# Nanobody substitutions against a DNA polymerase beta domain protein region

The target is the DNA polymerase beta domain protein region from Geminocystaceae.

Target sequence: MSNELYYVQKGMKINYHQNRNINPIIQERLGVSWENIVSFCQHFKIKELALFGSILRDDFSVNSDVDFLITLSSDTNLNWTYFQLMEEELRNMINREIDIIFKENLEKSANWIRKKEILSTAEVIYES

Starting nanobody, numbered sequentially along its chain: QVQLQESGGGLVQPGGSLRLSCAASGFTSRDKYDSWVRQAPGEGREWVSDIYIVGGLTFYADSVKGRFTIARDNVKNTLYLLMDSLKSDDTAVYYCARKSHAVPNQFEAYTHWGQGTQVTVSS

In silico complex, binder last:
Amino acid sequence: MSNELYYVQKGMKINYHQNRNINPIIQERLGVSWENIVSFCQHFKIKELALFGSILRDDFSVNSDVDFLITLSSDTNLNWTYFQLMEEELRNMINREIDIIFKENLEKSANWIRKKEILSTAEVIYES
Amino acid sequence: QVQLQESGGGLVQPGGSLRLSCAASGFTSRDKYDSWVRQAPGEGREWVSDIYIVGGLTFYADSVKGRFTIARDNVKNTLYLLMDSLKSDDTAVYYCARKSHAVPNQFEAYTHWGQGTQVTVSS
Repeated sequence: MSNELYYVQKGMKINYHQNRNINPIIQERLGVSWENIVSFCQHFKIKELALFGSILRDDFSVNSDVDFLITLSSDTNLNWTYFQLMEEELRNMINREIDIIFKENLEKSANWIRKKEILSTAEVIYES
Repeated sequence: QVQLQESGGGLVQPGGSLRLSCAASGFTSRDKYDSWVRQAPGEGREWVSDIYIVGGLTFYADSVKGRFTIARDNVKNTLYLLMDSLKSDDTAVYYCARKSHAVPNQFEAYTHWGQGTQVTVSS
């Protein structure tokens, strides 16, 4: 791990590490550098990382969880150890409580109202 | 405060099946996992299975994998454990429990516990 992981805490270095495809307000709410997001996603072979829920709305607060919708690469074996590590690293990186939904599992859900709401509002922040 | 109540235990022969239920009442916004934990006579507690409430992912201890199925009915706020191919080693008091993080055997981190239901596998 490089010391560059700490530069996010001193305010965004927009011109150096900003992903131009991420809403600046969302990037600020996340409080982590684009490089940290890329490194995390590469480490866990994430194909697509999206946000949903209150982080995308005006009712987001200091006590809000951050909700992630994750697509893994097709050759990734999701097991208990892998999920435990992913959840812990993401929570520590974000420094907030988090919720993780895997898109493949959501698409199998019988709760079509929740599925439609999440899929129609999710905002992709990383694609491999 | 959340209250958890297990039911469905009983006496069953080896190879038999049981379905445990855990009704939850009350409210909590911070628990992210529903869990089954068991305790055999004279033994410590053993984590059995988790279900991640938001995402629906399920996890099993090696001792029960392929034989037990955890499921949750979000409308009824009810947790289930379907137990198949029961063995004498499965005899225990089964507890439903809740926790915030993926820490299966760190029982001090569990936030809520039921009273338990007895499962006895005996021929």

All structures and outcomes here are computed predictions about the interface, not measurements.

1. K32H puts histidine in the binder's CDR1 loop, replacing a lysine that forms salt bridges with target D65 and D99 and a hydrogen bond to the backbone of target I98. Claim: this mutant is a better binder than the starting design, our reference. Agree or disagree? Result: Disagree; it is predicted to bind far worse. No reliable bound arrangement emerges. Histidine is shorter than lysine and mostly uncharged, so it probably cannot satisfy the paired aspartates.

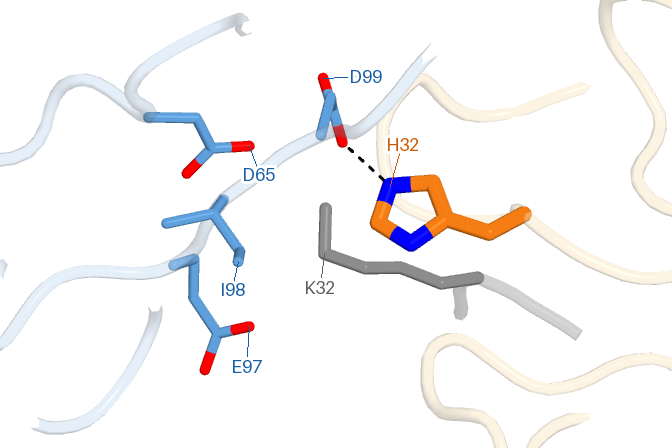
K32H near target D65, E97, I98 and D99, with the old side chain gray, the new one orange and target residues blue. Each close-up shows one of several predicted models, with close polar atoms joined by dashes; the discussion ignores those that don't recur across predictions.

2. K32F replaces the same lysine, partner of target D65 and D99, with phenylalanine. Can you tell me whether binding gets worse or better? Result: Much worse, the prediction says. The nanobody cannot be placed on the target with confidence. A nonpolar ring offers neither a charge nor a hydrogen bond donor, which likely makes it a poor match for this acidic patch.

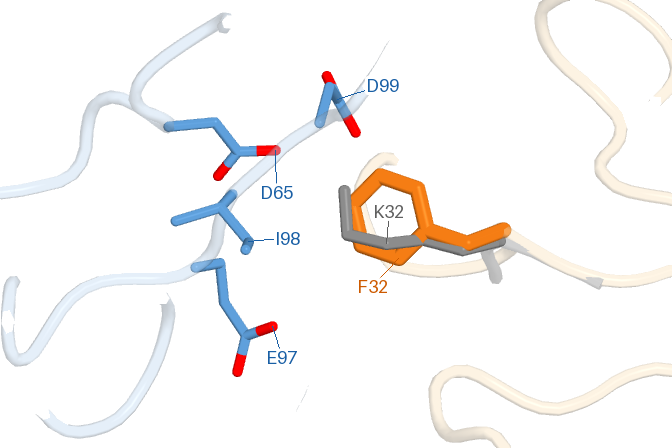
K32F, laid onto the reference pose, beside target D65, I98 and D99.

3. H101A trims a histidine in the binder's CDR3 that rests against target R91 and hydrogen bonds to target E97. What is the binding outcome? Result: A large predicted reduction. The model finds no convincing complex. Alanine's methyl group presumably falls short of the arginine, and it cannot hydrogen bond to the glutamate.

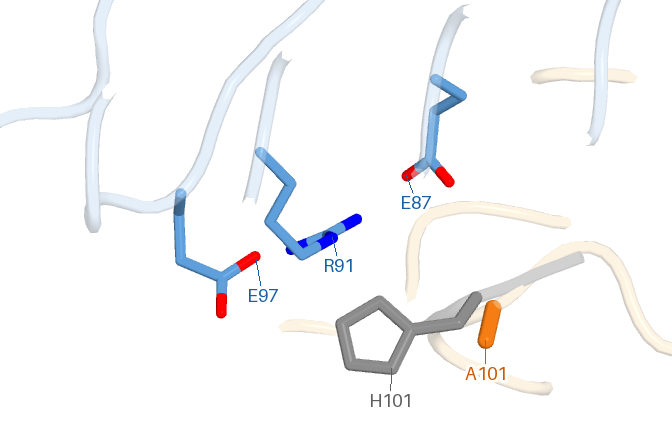
H101A with target E87, R91 and E97.

4. S100K and Q106N change two binder CDR3 residues, neither in steady contact with the target. If we swap in both, does the binder hold on any differently? Result: Yes, it is predicted to hold on better, and this mutant becomes the reference. The new residues make no lasting contact either, so the contacts do not explain the gain, and neither substitution can be credited alone.

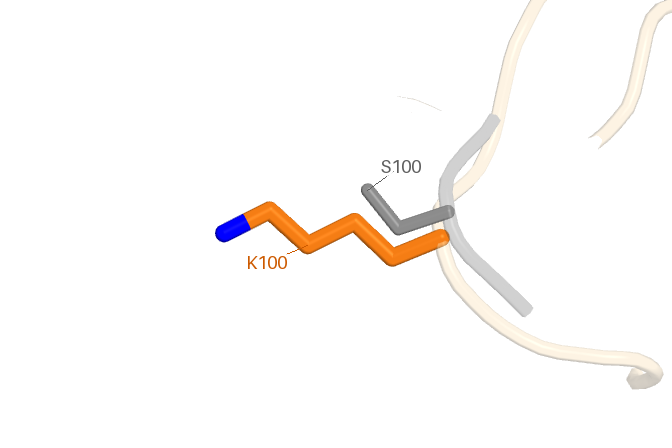
S100K, with no target residue close enough to be drawn.

5. K32G removes the binder side chain that reaches target D65, D99 and the I98 backbone. After this, how well does the nanobody bind? Result: Far less well than the reference, by prediction. Its position on the target becomes uncertain. Glycine is too small to crowd anything, so the likelier problem, shared with histidine and phenylalanine, is the missing charged tip of lysine.

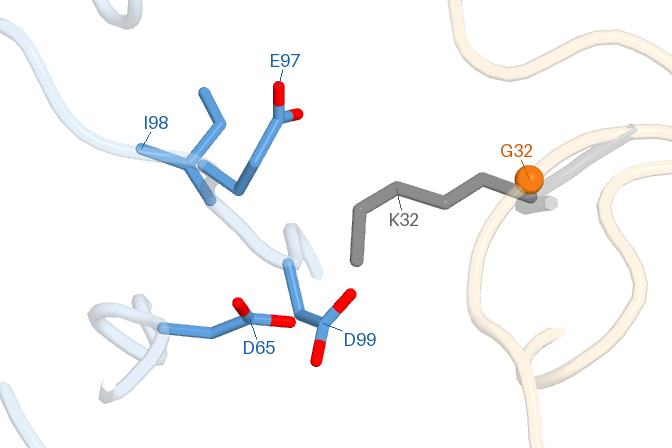
K32G, overlaid on the reference pose, near target D65, I98 and D99.

6. A102R puts arginine in the binder's CDR3, where alanine sits against target Q84 and hydrogen bonds to it through its own backbone. Claim: this mutant outperforms the reference. Agree or disagree? Result: Disagree; modelled binding is far worse. No trustworthy complex is obtained. The alanine lies close to a target helix, and there may be too little room for a long, charged side chain.

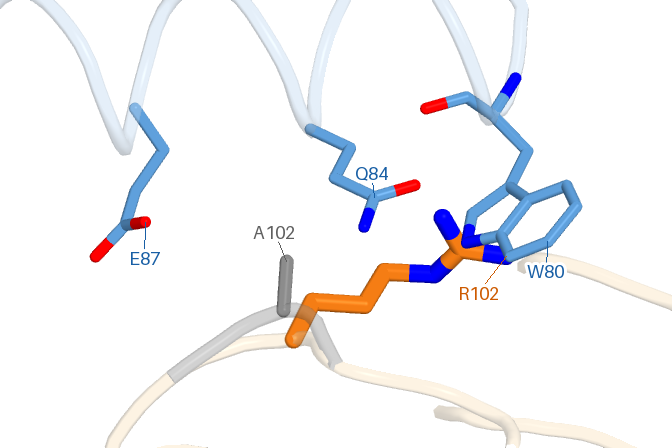
A102R, laid onto the reference pose, with target W80, Q84 and E87.

7. Y33F removes the hydroxyl from a binder CDR1 tyrosine lying against target F83, while H101G removes the binder side chain that meets target R91 and E97. Can you tell me which way binding goes? Result: It is expected to be much worse. The model settles on no dependable placement. Given H101A, losing the histidine could be enough, but the effect of Y33F is not separated out.

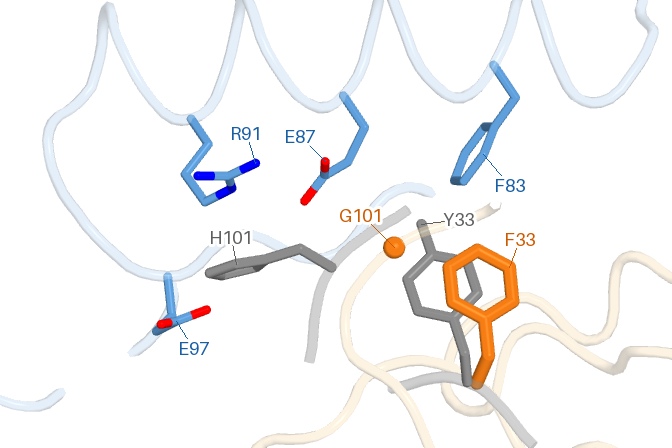
H101G and Y33F with target F83, E87, R91 and E97.

8. F59L exchanges a ring in the binder's CDR2, nestled against target N79, W80 and F83, for leucine. What does that do to binding? Result: A large computed reduction. The bound arrangement is left in doubt. Leucine is still hydrophobic, which suggests that this aromatic patch needs the size or flat face of phenylalanine as well as its nonpolar character.

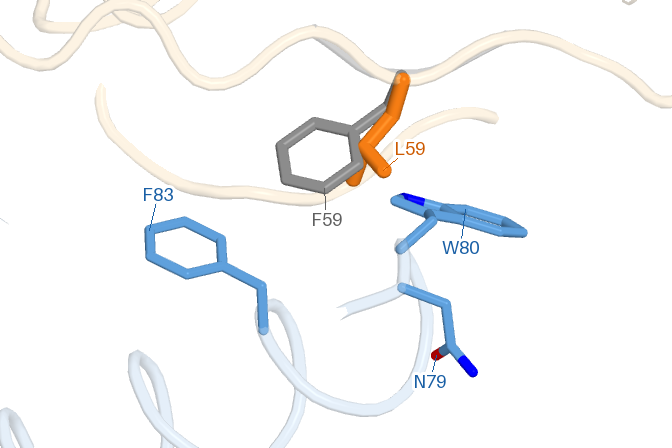
F59L, overlaid on the reference pose, beside target N79, W80 and F83.

9. I53L moves the branch point of a binder CDR2 side chain that has no consistent target contact. If we swap it in, does the binder's hold change? Result: Yes, the predicted hold is better, and I53L joins S100K and Q106N in the reference. L53 also lacks a steady partner, but binder A102 now touches target F83. The benefit may be indirect, through a small adjustment in how the loops sit.

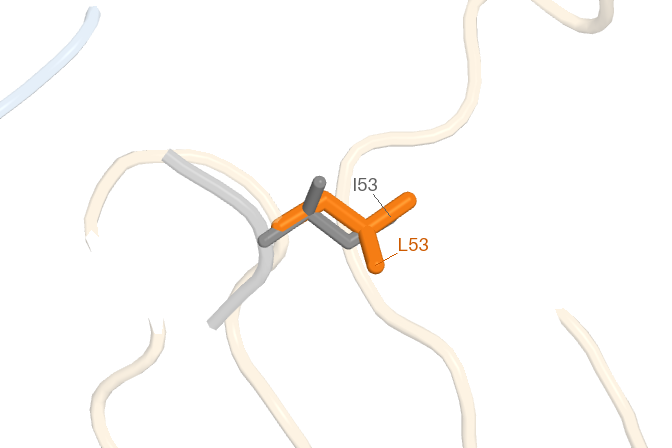
I53L, with no target residue near enough to appear.

10. Y52V replaces a binder CDR2 tyrosine that lies against target F83 and I100 and hydrogen bonds to the I100 backbone. Alongside it, A102H enlarges the binder alanine that contacts target F83, Q84 and E87. After both, how well does the nanobody bind? Result: Far less well, according to the model. It yields no credible docking. Valine lacks the tyrosine's reach and histidine may crowd the helix; either or both could be responsible.

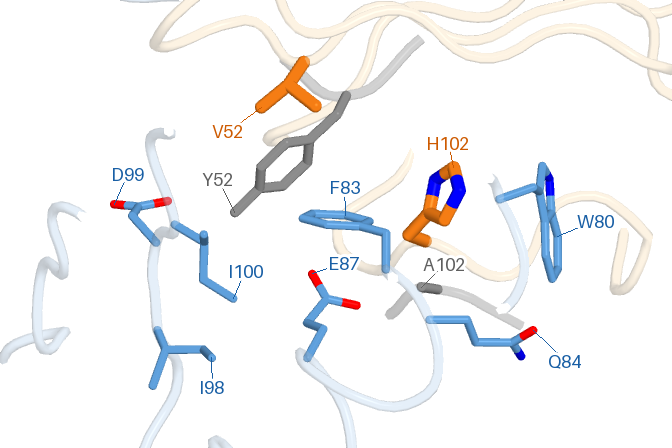
A102H and Y52V amid target F83, Q84, E87 and I100.

11. Y52R and F59M replace two binder rings, the first touching target F83 and I100, the second target N79, W80 and F83. Claim: this mutant binds better than the reference. Agree or disagree? Result: Disagree; it is predicted to bind far worse. No well-defined complex results. Flexible chains probably fit around target F83 less snugly than rings do, though the blame cannot be divided between the substitutions.

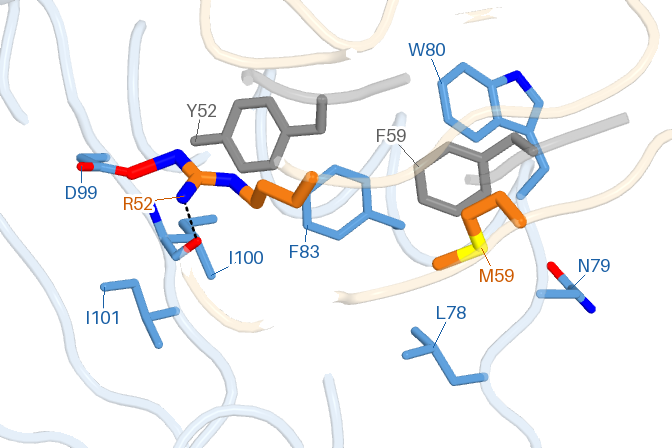
Y52R and F59M with target N79, W80, F83 and I100.

12. Y52F takes the hydroxyl from the binder tyrosine bonded to the target I100 backbone, and P104N replaces a binder CDR3 proline resting on target W80. Can you tell me whether binding gets better or worse? Result: Worse, in the prediction. Binder N104 still meets W80, while F52 touches target F83 and F102 but loses its contacts with I100. Elsewhere, binder K32 loses its salt bridge to target D99, binder V54 leaves that same aspartate, and binder L57 trades target F83 for N105. Binder D50 and F59 gain contacts with target W80 and L78, respectively. The missing hydrogen bond may let the interface slip, but P104N could contribute too.

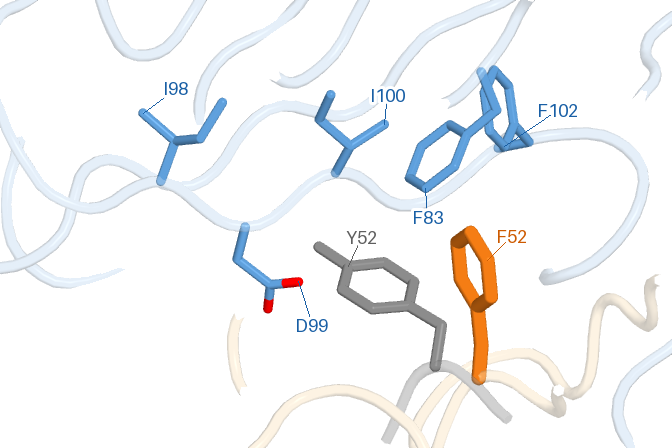
Y52F near target F83, D99, I100 and F102.

13. P104R replaces that same binder proline, against target W80, with arginine. What is the binding outcome? Result: A predicted improvement, and P104R is carried into the reference. R104 keeps the W80 contact. Binder Y33 gains a hydrogen bond to target E87, while binder A102 loses its contact with target F83 and its backbone bond to target Q84. Arginine can lie favorably along a tryptophan ring, which may help here, as may the new hydrogen bond.

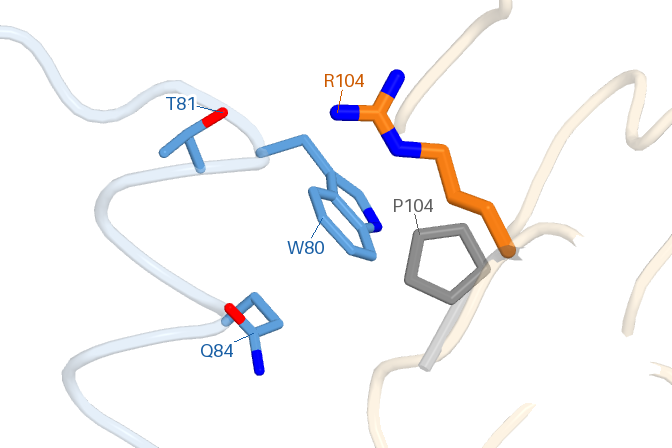
P104R with target W80, T81 and Q84.

14. F59L again replaces the binder ring against target N79, W80 and F83, now together with K100D, which reverses the charge of a binder lysine that only grazes target E87. With these swapped in, does the binder hold on differently? Result: Yes, it is predicted to lose much of its hold. Where it would sit is unclear. F59L was already very costly alone, so we cannot tell whether an acid near E87 adds to the harm.

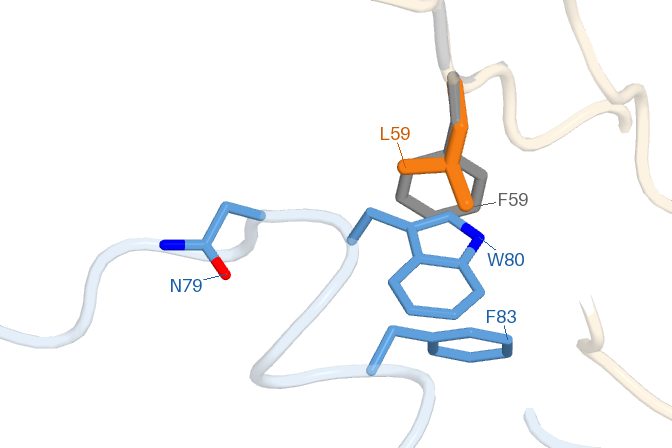
F59L, laid onto the reference pose, near target N79, W80 and F83.

15. L57M puts methionine in the binder's CDR2, where leucine fits against target L78, F83 and F102. After this, how well does the nanobody bind? Result: Less well than the reference, as computed. M57 touches the same residues, so the contacts alone do not explain the loss. Perhaps branched leucine fills the space better, or flexible methionine costs more to hold still.

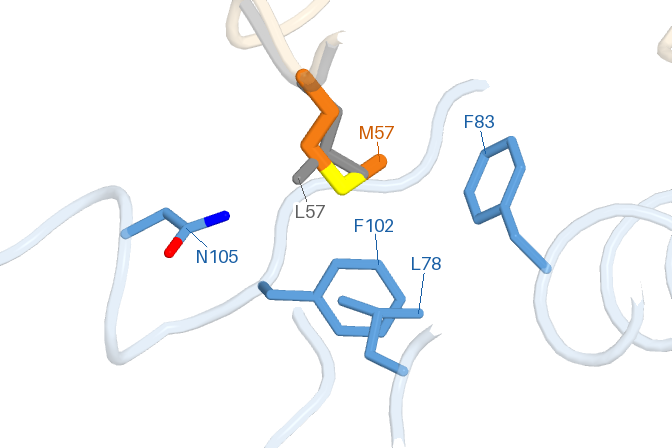
L57M among target L78, F83, F102 and N105.

16. Y52L replaces the binder tyrosine that engages target F83 and I100. With it, A102V enlarges the binder alanine that now touches target Q84 and bonds through its backbone to target E87. Claim: this mutant beats the reference. Agree or disagree? Result: Disagree; predicted binding is far worse. L52 keeps F83 but loses both packing and hydrogen bonding with I100. V102 touches target W80, F83, Q84 and E87, yet its backbone bond is gone, as is the bond from binder Y33 to E87. The added packing apparently fails to repay these losses, though neither substitution is tested alone.

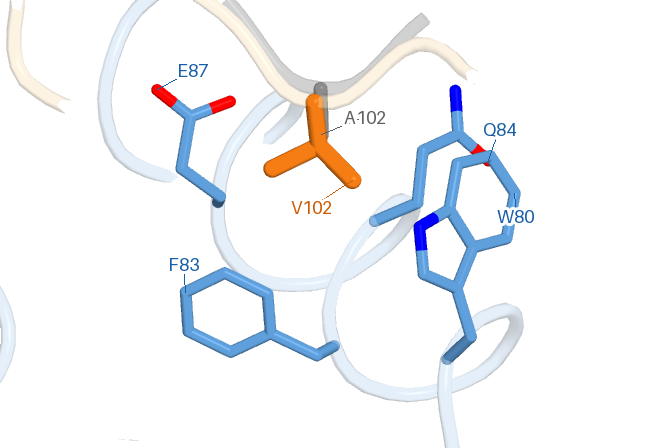
A102V with target W80, F83, Q84 and E87.

17. K32V puts a short, branched side chain in place of the binder lysine that engages target D65, D99 and the I98 backbone. Can you tell me whether binding improves or worsens? Result: It is predicted to worsen, and the reference stays. V32 only brushes D99, but binder R30 picks up a salt bridge with D99 and a hydrogen bond to the I98 backbone. This partial replacement of the lysine's role may explain why the loss is milder than for the other K32 mutants, although those start from earlier references.

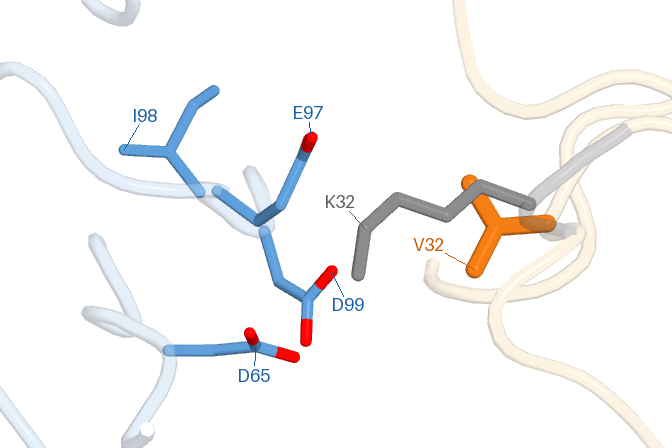
K32V near target D65, E97, I98 and D99.

The best design overall is mutant 13, which carries I53L, S100K, Q106N and P104R. It is predicted to bind far better than the starting nanobody, and its interface is modelled with confidence.

Final sequence: QVQLQESGGGLVQPGGSLRLSCAASGFTSRDKYDSWVRQAPGEGREWVSDIYLVGGLTFYADSVKGRFTIARDNVKNTLYLLMDSLKSDDTAVYYCARKKHAVRNNFEAYTHWGQGTQVTVSS

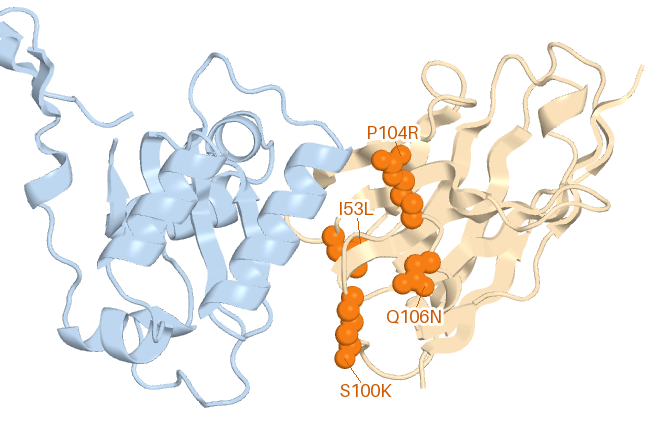
The whole final complex, with the target pale blue, the binder pale orange and side chains that differ from the start as orange spheres.

So what does this target want from a binder? At its acidic patch, D65 and D99, the predictions favor a long, positively charged side chain, supplied by binder K32. Around target W80 and F83 they favor aromatic and nonpolar cover from binder Y33, W47, Y52, L57 and F59, with binder V54 against target D99 and I101. Shape appears to matter, since phenylalanine is preferred to leucine at binder position 59, and leucine to methionine at 57. Tyrosine at 52 offers both a ring and a hydrogen bond to the target I100 backbone, although its replacements are only tested alongside other substitutions.

In the binder's CDR3, the predictions favor histidine at 101 to meet target R91 and E97, a small alanine at 102 beside the target helix, and arginine at 104 against target W80. They also favor I53L and the S100K and Q106N pair, despite little or no direct contact. They argue against removing the charge at binder position 32, giving up the rings at 52 or 59, trimming 101 or enlarging 102.